Mutations in a minibinder against an ABM domain-containing protein

The target is an ABM domain-containing protein: MEDTMSELSIFATIRPKPEHRADALAAIHSVLDATRAEPGCRRFELNVDAGADDALYLVETWQDDAALETHYAQDYIREVFAAYETWLTEPVQIVRMRREG

The starting binder is: NFFANLSPEARRILRSMIALLRQLIRTLRAMAEEASSPDGDDPEGRETREEDERRARFFLRMLIRLLRRFIRELRQQ

The two are predicted to dock like this:
Amino acid sequence: MEDTMSELSIFATIRPKPEHRADALAAIHSVLDATRAEPGCRRFELNVDAGADDALYLVETWQDDAALETHYAQDYIREVFAAYETWLTEPVQIVRMRREG
Amino acid sequence: NFFANLSPEARRILRSMIALLRQLIRTLRAMAEEASSPDGDDPEGRETREEDERRARFFLRMLIRLLRRFIRELRQQ
């Protein structure tokens, strides 16, 4: 039986500067397959706003907190965060959630 | 055709490589324009060039990672 009580759901909002939106989008695309291959990754989905907002959204599920910390430690992820320091209007907003339904 | 024979994983990697390549080309074109600019010595011009160089390096490194993954995926087909 899968232990979903320890699962961590993440909703991340990425708000690029207008001139860097394509850069930020390309960076996430570049890490999708590697991220999904991480043993603790259960869901990693890149979404864009359905309307006119330029925001990028990540919907993620991780086995536990340690899996997420392992993800943040990956060199390819560290490089994305470093690049984002000059591309975003604000830091990535991260909501940590537990599934209720 | 070539695309029809790619696995779904290989197709995703290829699309990601194309996106990175597009950004790399755009950045290299911006750097060429900067090299032609008469205001290249001022602080703003220098900061822009340094940022574009960092962007170009980032896209190239990610592209190389994706290329290695793409080749690995093709060998599994």
């Amino acid at each position: 039986m899968e232990d979903t009580m320890s699962e961590l759901s993440i909703f991340a909002t990425i708000r690029p500067k207008p001139e860097h939106r394509a850069d930020a989008l390309a960076a996430i695309h570049s890490v999708l397959d590697a991220t999904r291959a991480e043993p603790g990754c259960r869901r990693f989905e890149l979404n864009v706003d359905a309307g006119a907002d330029d925001a990028l959204y990540l919907v993620e599920t991780w086995q536990d907190d340690a899996a997420l910390e392992t993800h943040y430690a990956q060199d390819y992820i560290r490089e994305v965060f470093a690049a984002y320091e000059t591309w975003l209007t604000e830091p990535v907003q991260i909501v940590r959630m537990r599934r209720e339904g | 055709n070539f695309f029809a024979n790619l696995s779904p994983e290989a197709r995703r990697i290829l699309r990601s490589m194309i996106a990175l390549l597009r950004q790399l080309i755009r950045t290299l074109r911006a750097m060429a324009e900067e090299a032609s600019s008469p205001d290249g010595d001022d602080p703003e011009g220098r900061e822009t060039r340094e940022e574009d160089e960092r962007r170009a390096r980032f896209f190239l490194r990610m592209l190389i990672r994706l290329l290695r993954r793409f080749i690995r995926e093709l060998r599994q087909q």

Every structure and outcome here reflects a prediction model's view of the interface, not an experiment.

The first variant carries Ala19Tyr, Phe58Leu and Arg61Lys, and is predicted to weaken binding greatly. In the starting binder, Phe58 rests against target Ala27, Glu79, Val80, Ala83 and Trp87, Arg61 forms a salt bridge with target Glu79, and Ala19 grazes target Ala26. The variant cannot be placed reliably. Leucine may underfill the largely hydrophobic patch, though no mutation is isolated. The start remains the working design.

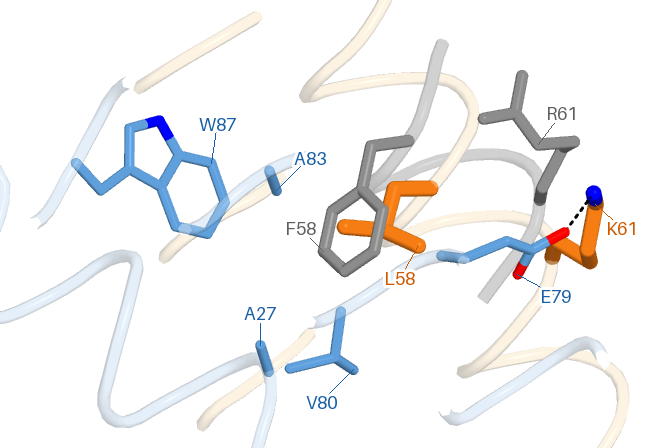
Phe58Leu and Arg61Lys, old side chains gray and new ones orange, with target Ala27, Glu79, Val80, Ala83 and Trp87 in blue. Each close-up shows one of several predicted models, with close polar atoms joined by dashes; the text follows the consensus of the predictions, so the two can differ.

Ser16Leu, Arg26Phe and Phe58His together are far inferior by the score, and leave the binding position uncertain. Leucine cannot make the hydrogen bond from binder Ser16 to the backbone of target His29, and histidine is probably too polar for the patch that binder Phe58 covers. Binder Arg26 has no stable contact to lose.

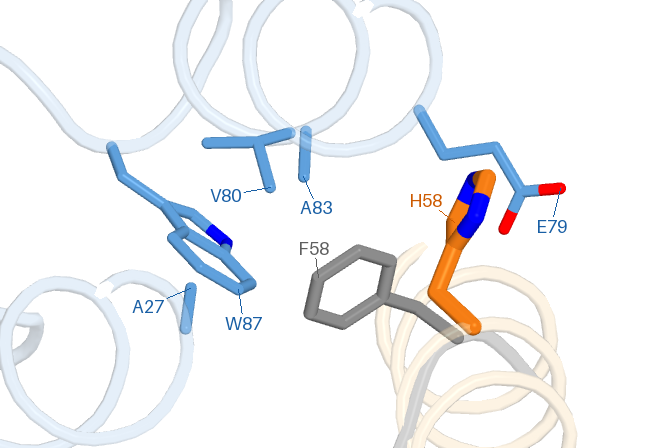
Phe58His, overlaid on the earlier pose, with target Ala27, Val80, Ala83 and Trp87.

With Arg22Leu and Arg26Met, predicted binding is about unchanged, and neither is kept. These binder positions make no lasting target contact before or after. Elsewhere, binder Glu51 gains hydrogen bonds to target Thr86 and Trp87, while packing against target His20 and His29 is lost.

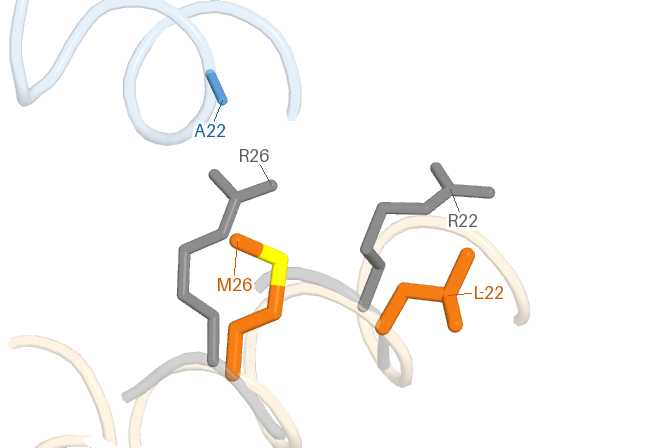
Arg22Leu and Arg26Met with target Ala22.

Combining Leu20Tyr, Phe58Met and Arg61Lys is predicted to impair binding severely. No dependable complex emerges. Binder Leu20 lies against the small target residues Ala26 and Ser30, where tyrosine may not fit, and methionine gives up the flat ring of binder Phe58. Either could contribute, as could shortening the partner of target Glu79.

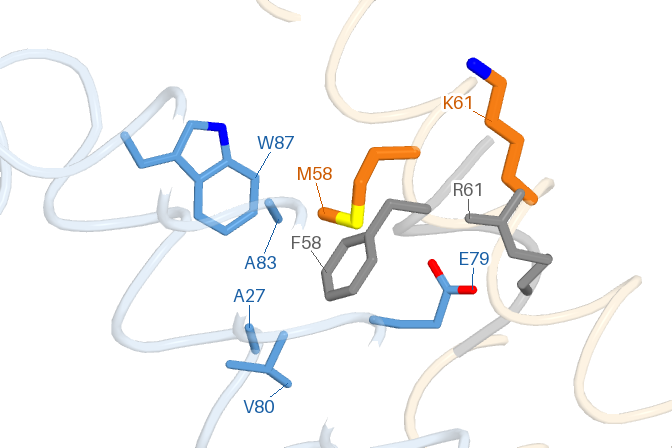
Phe58Met and Arg61Lys with target Ala27, Glu79, Val80 and Trp87.

Ile18Tyr with Arg69Asn is level with the working design by the score, and is not adopted. Binder position 18 stays off the target. Binder Arg69 hydrogen-bonds to the backbone of target Asp33 and touches target Asp33 and Ala34, and asparagine loses all of this. Those contacts seem dispensable, although a new hydrogen bond from binder Glu51 to target Thr86 may compensate.

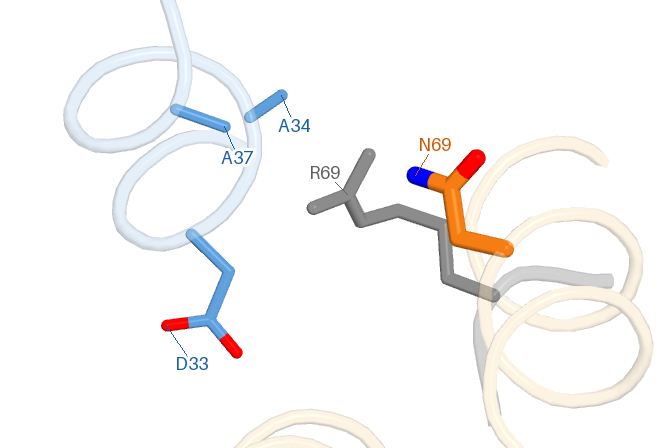
Arg69Asn with target Asp33, Ala34 and Ala37.

The variant with Gln23Tyr, Glu51Thr and Phe59Val is predicted to weaken binding sharply. In the working design, Gln23 touches target Ala22 and hydrogen-bonds to target Asp23, Glu51 brushes target Thr86, and Phe59 leans on target Asp23 and Trp87. The new contacts cannot be modelled with confidence, but valine is plausibly too short to replace the phenyl ring.

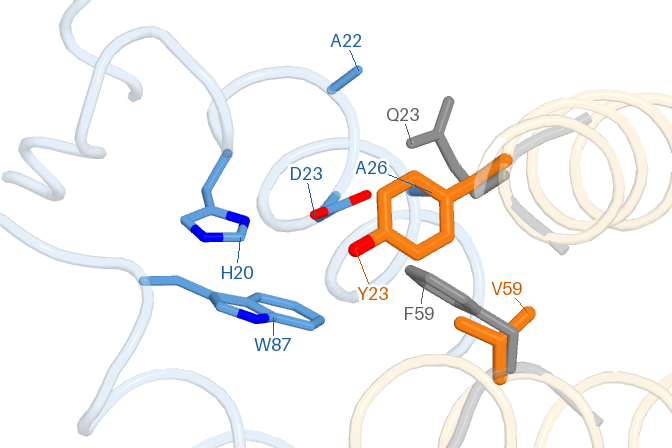
Gln23Tyr and Phe59Val, overlaid on the earlier pose, with target Ala22, Asp23 and Trp87.

Arg12Lys, Glu51Asp and Phe58Trp give a much inferior score. Binder Lys12 lies along target Asp33, Arg36 and Ala37 without arginine's salt bridge to that aspartate, and binder Asp51 does not reach the target. Tryptophan occupies the same patch as phenylalanine and adds a hydrogen bond to the backbone of target Glu79. However, binder Phe59 loses target Trp87 and binder Ser16 loses its hydrogen bond, so the larger ring may be shifting the interface.

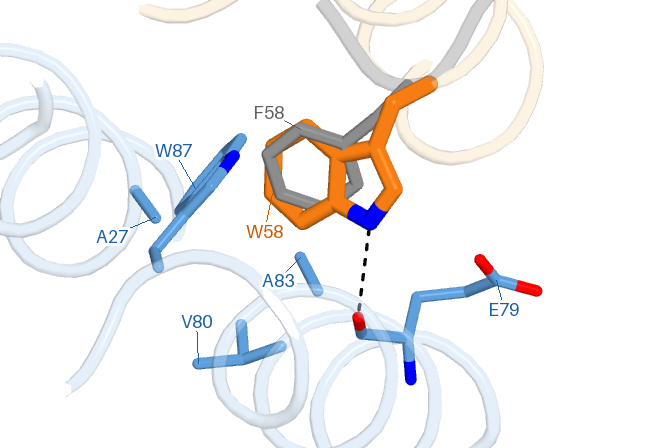
Phe58Trp with target Ala27, Glu79, Val80, Ala83 and Trp87.

Pairing Gln23Leu with Arg69Asn is predicted to strengthen binding, and this variant becomes the working design. Binder Leu23 keeps the contact with target Ala22 but drops the hydrogen bond to target Asp23, while binder Asn69 again lets go of the target. Binder Leu20 also parts from target Ser30, and binder Arg55 from target His20. Since Arg69Asn appeared in a neutral variant, Gln23Leu is the likelier contributor, perhaps because leucine suits alanine's methyl group, but it is not tested alone.

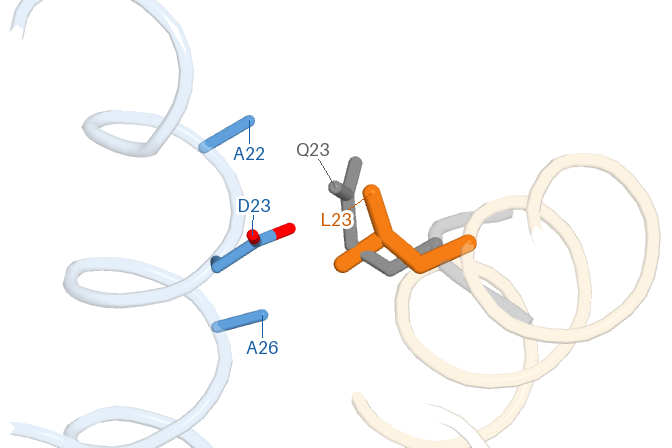
Gln23Leu with target Ala22, Asp23 and Ala26.

Arg54Glu and Arg55Leu are predicted to impair binding heavily, leaving no trustworthy pose. Binder Arg54 only skims target Thr86, but binder Arg55 forms a salt bridge with target Asp23 and lies against target Trp87. Leucine cannot keep that bridge, and the pair makes the binder more negative opposite an acidic residue, which probably adds to the cost.

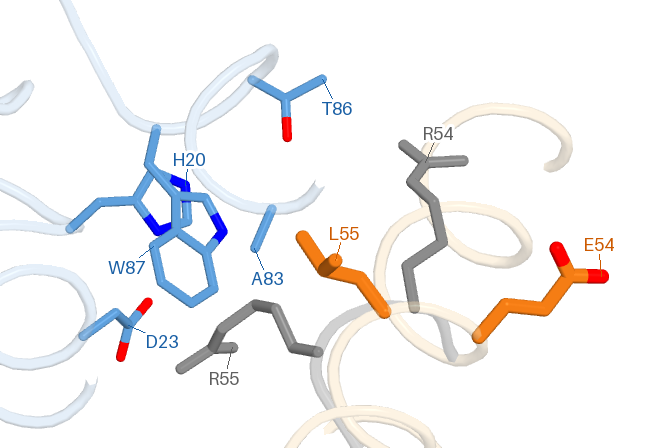
Arg54Glu and Arg55Leu, overlaid on the earlier pose, with target Asp23, Thr86 and Trp87.

A variant bearing Glu51Ile, Arg61Ile and Arg65Val is far inferior by the score, and its placement is unresolved. In the working design, Glu51 hydrogen-bonds to target Thr86 and Trp87, Arg61 grazes target Glu79, and Arg65 forms a salt bridge with that glutamate while resting on target Tyr76. Branched hydrocarbon side chains can supply none of these polar interactions, which may explain the loss.

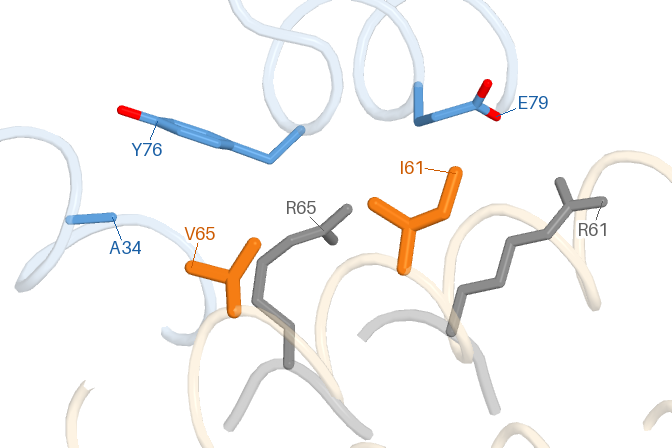
Arg61Ile and Arg65Val with target Ala34, Tyr76 and Glu79.

Phe59Ala, Arg65His and Leu66Val are predicted to weaken binding by a wide margin. Each shortens a binder side chain that reaches the target: Phe59 to target Asp23 and Trp87, Arg65 to target Tyr76 and Glu79, and Leu66 to target Ser30. Lost packing along the second helix is a reasonable inference, though there is no reliable complex to confirm it.

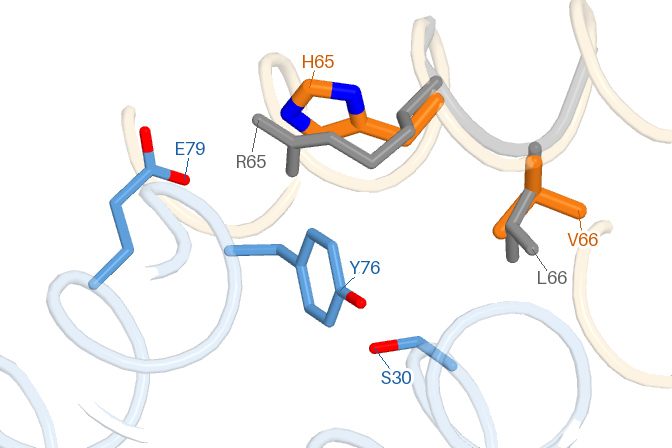
Arg65His and Leu66Val, overlaid on the earlier pose, with target Ser30, Tyr76 and Glu79.

Glu9Gln plus Phe59Tyr is predicted to impair binding greatly. Binder position 9 just brushes target Asp33 in either form. Binder Tyr59 hydrogen-bonds to target Asp23, but no longer packs against it or target Trp87 as phenylalanine does. The new polar bond appears to be a poor trade for that packing.

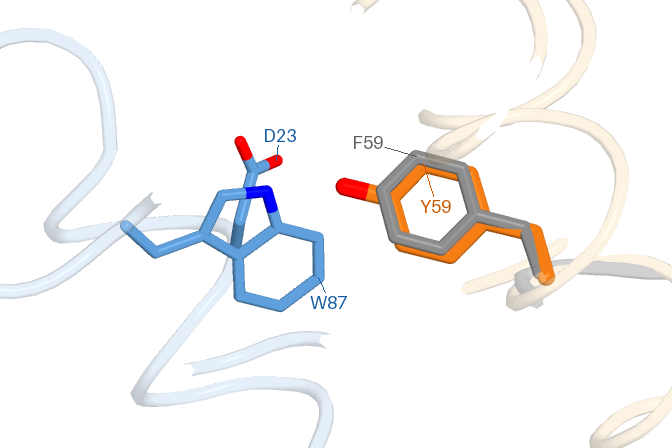
Phe59Tyr with target Asp23 and Trp87.

Arg54Met and Arg61Lys leave the score essentially where it is, and the working design stands. Binder Met54 gives up a marginal contact with target Thr86. Binder Lys61 forms a salt bridge with target Glu79 as binder Arg65 loses its own, suggesting that either position can serve that charge. This also makes Arg61Lys a less likely cause of the earlier losses that involved binder Phe58.

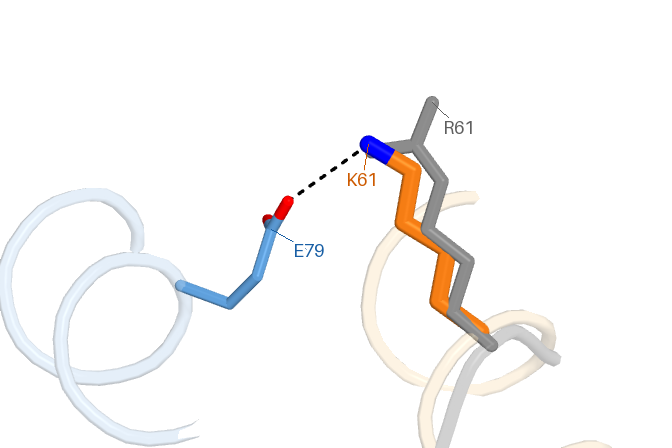
Arg61Lys with target Glu79.

Together, Ile18Tyr, Arg22Leu and Met31Leu are predicted to improve binding, and all three join the working design. None holds a contact with the target before or after, and the only gain is binder Met62 settling against target Glu79. The contacts explain little here, and the effect may be indirect, through the binder's first helix.

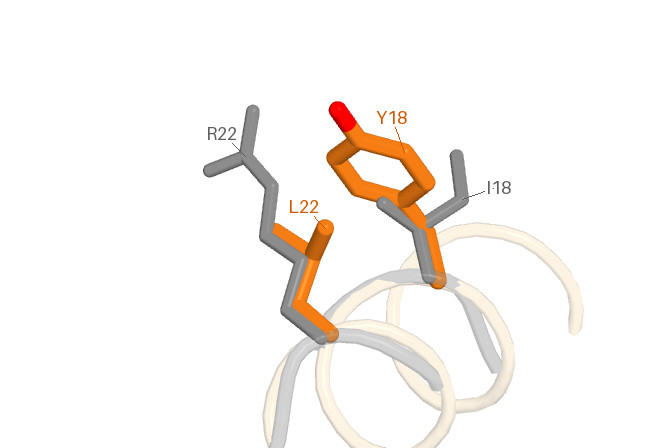
Ile18Tyr and Arg22Leu, with no target residue near enough to draw.

With Ile13Arg and Arg65His, the design is markedly inferior by the score. Binder Arg13 turns a faint contact with target Asp33 into a salt bridge, and binder His65 still meets target Tyr76. Yet binder Ser16 loses its hydrogen bond, and binder Leu20 and Leu23 come away from target Ala26 and Ala22, respectively. The added bridge apparently cannot make up for a poorly seated first helix.

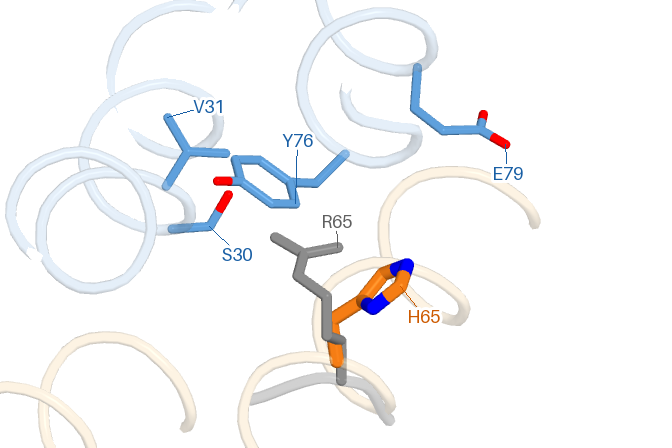
Arg65His with target Ser30, Val31, Tyr76 and Glu79.

Introducing Glu51His and Leu66His is predicted to weaken binding severely, with no credible docked structure. Binder Glu51 touches target His20 and hydrogen-bonds to target Thr86 and Trp87, an arrangement that a ring may not reproduce. At binder position 66, histidine may also fit against target Ser30 less well than leucine.

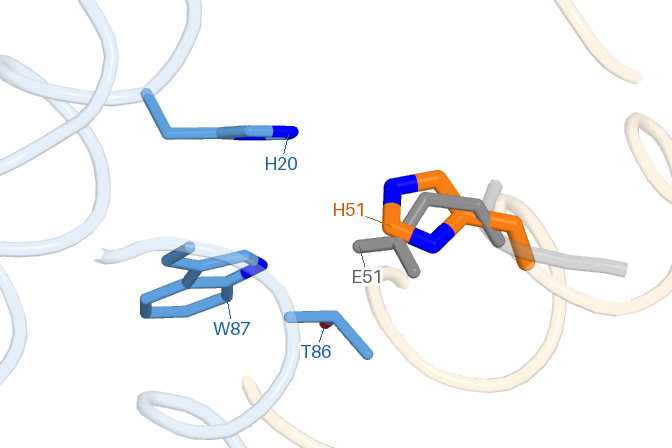
Glu51His with target His20, Thr86 and Trp87.

Asn5Ser, Arg11Gln and Arg26Met are predicted to impair binding greatly. Binder position 5 is in a loop and the others are in the first helix. None engages the target steadily in either form, so the contacts do not explain the result.

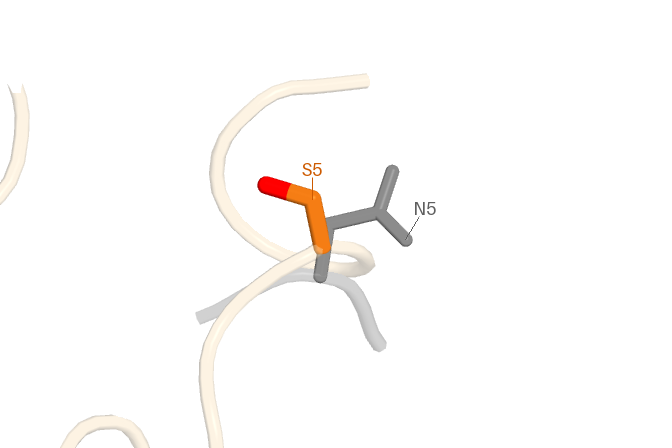
Asn5Ser, with the old binder overlaid on the new pose and no target residue near enough to draw.

The best design overall carries Ile18Tyr, Arg22Leu, Gln23Leu, Met31Leu and Arg69Asn. It is superior to the start by the score, and its interface is predicted with confidence. Its sequence is: NFFANLSPEARRILRSMYALLLLLIRTLRALAEEASSPDGDDPEGRETREEDERRARFFLRMLIRLLRNFIRELRQQ

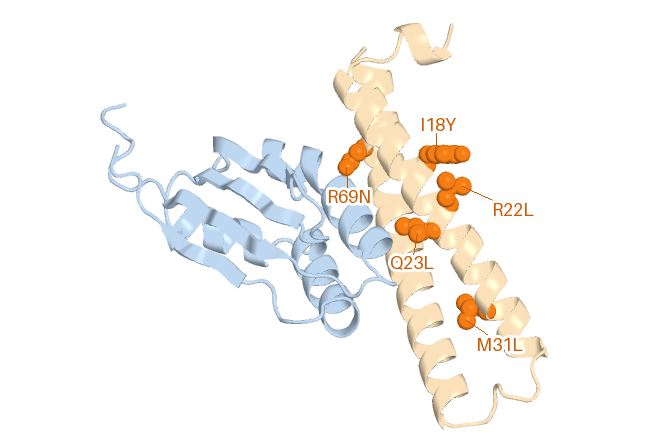
The final complex, with the target pale blue, the binder pale orange and side chains that differ from the start as orange spheres.

The predictions favor an aromatic center on the binder's second helix, with Phe58 on the patch formed by target Ala27, Glu79, Val80, Ala83 and Trp87, and Phe59 against target Asp23 and Trp87. Every variant that replaces either scores far worse, even with another aromatic, although each also carries other mutations. Around this center they favor binder Glu51 for hydrogen bonds to target Thr86 and Trp87, binder Arg55 for the salt bridge with target Asp23, and basic side chains near target Glu79. Binder Met62 and Arg65 cover target Tyr76, and binder Leu66 meets target Ser30.

On the binder's first helix, the favored set is Arg12 paired with target Asp33, a small Ser16 bonded to the backbone of target His29, and Leu20 and Leu23 against target Ala26 and Ala22. The contacts of binder Arg69 appear expendable. The predictions argue against shrinking the packing residues, replacing the charged partners with hydrophobic ones, or gaining a polar bond at the expense of packing. Positions away from the target also need checking, since mutations there can move predicted binding in either direction.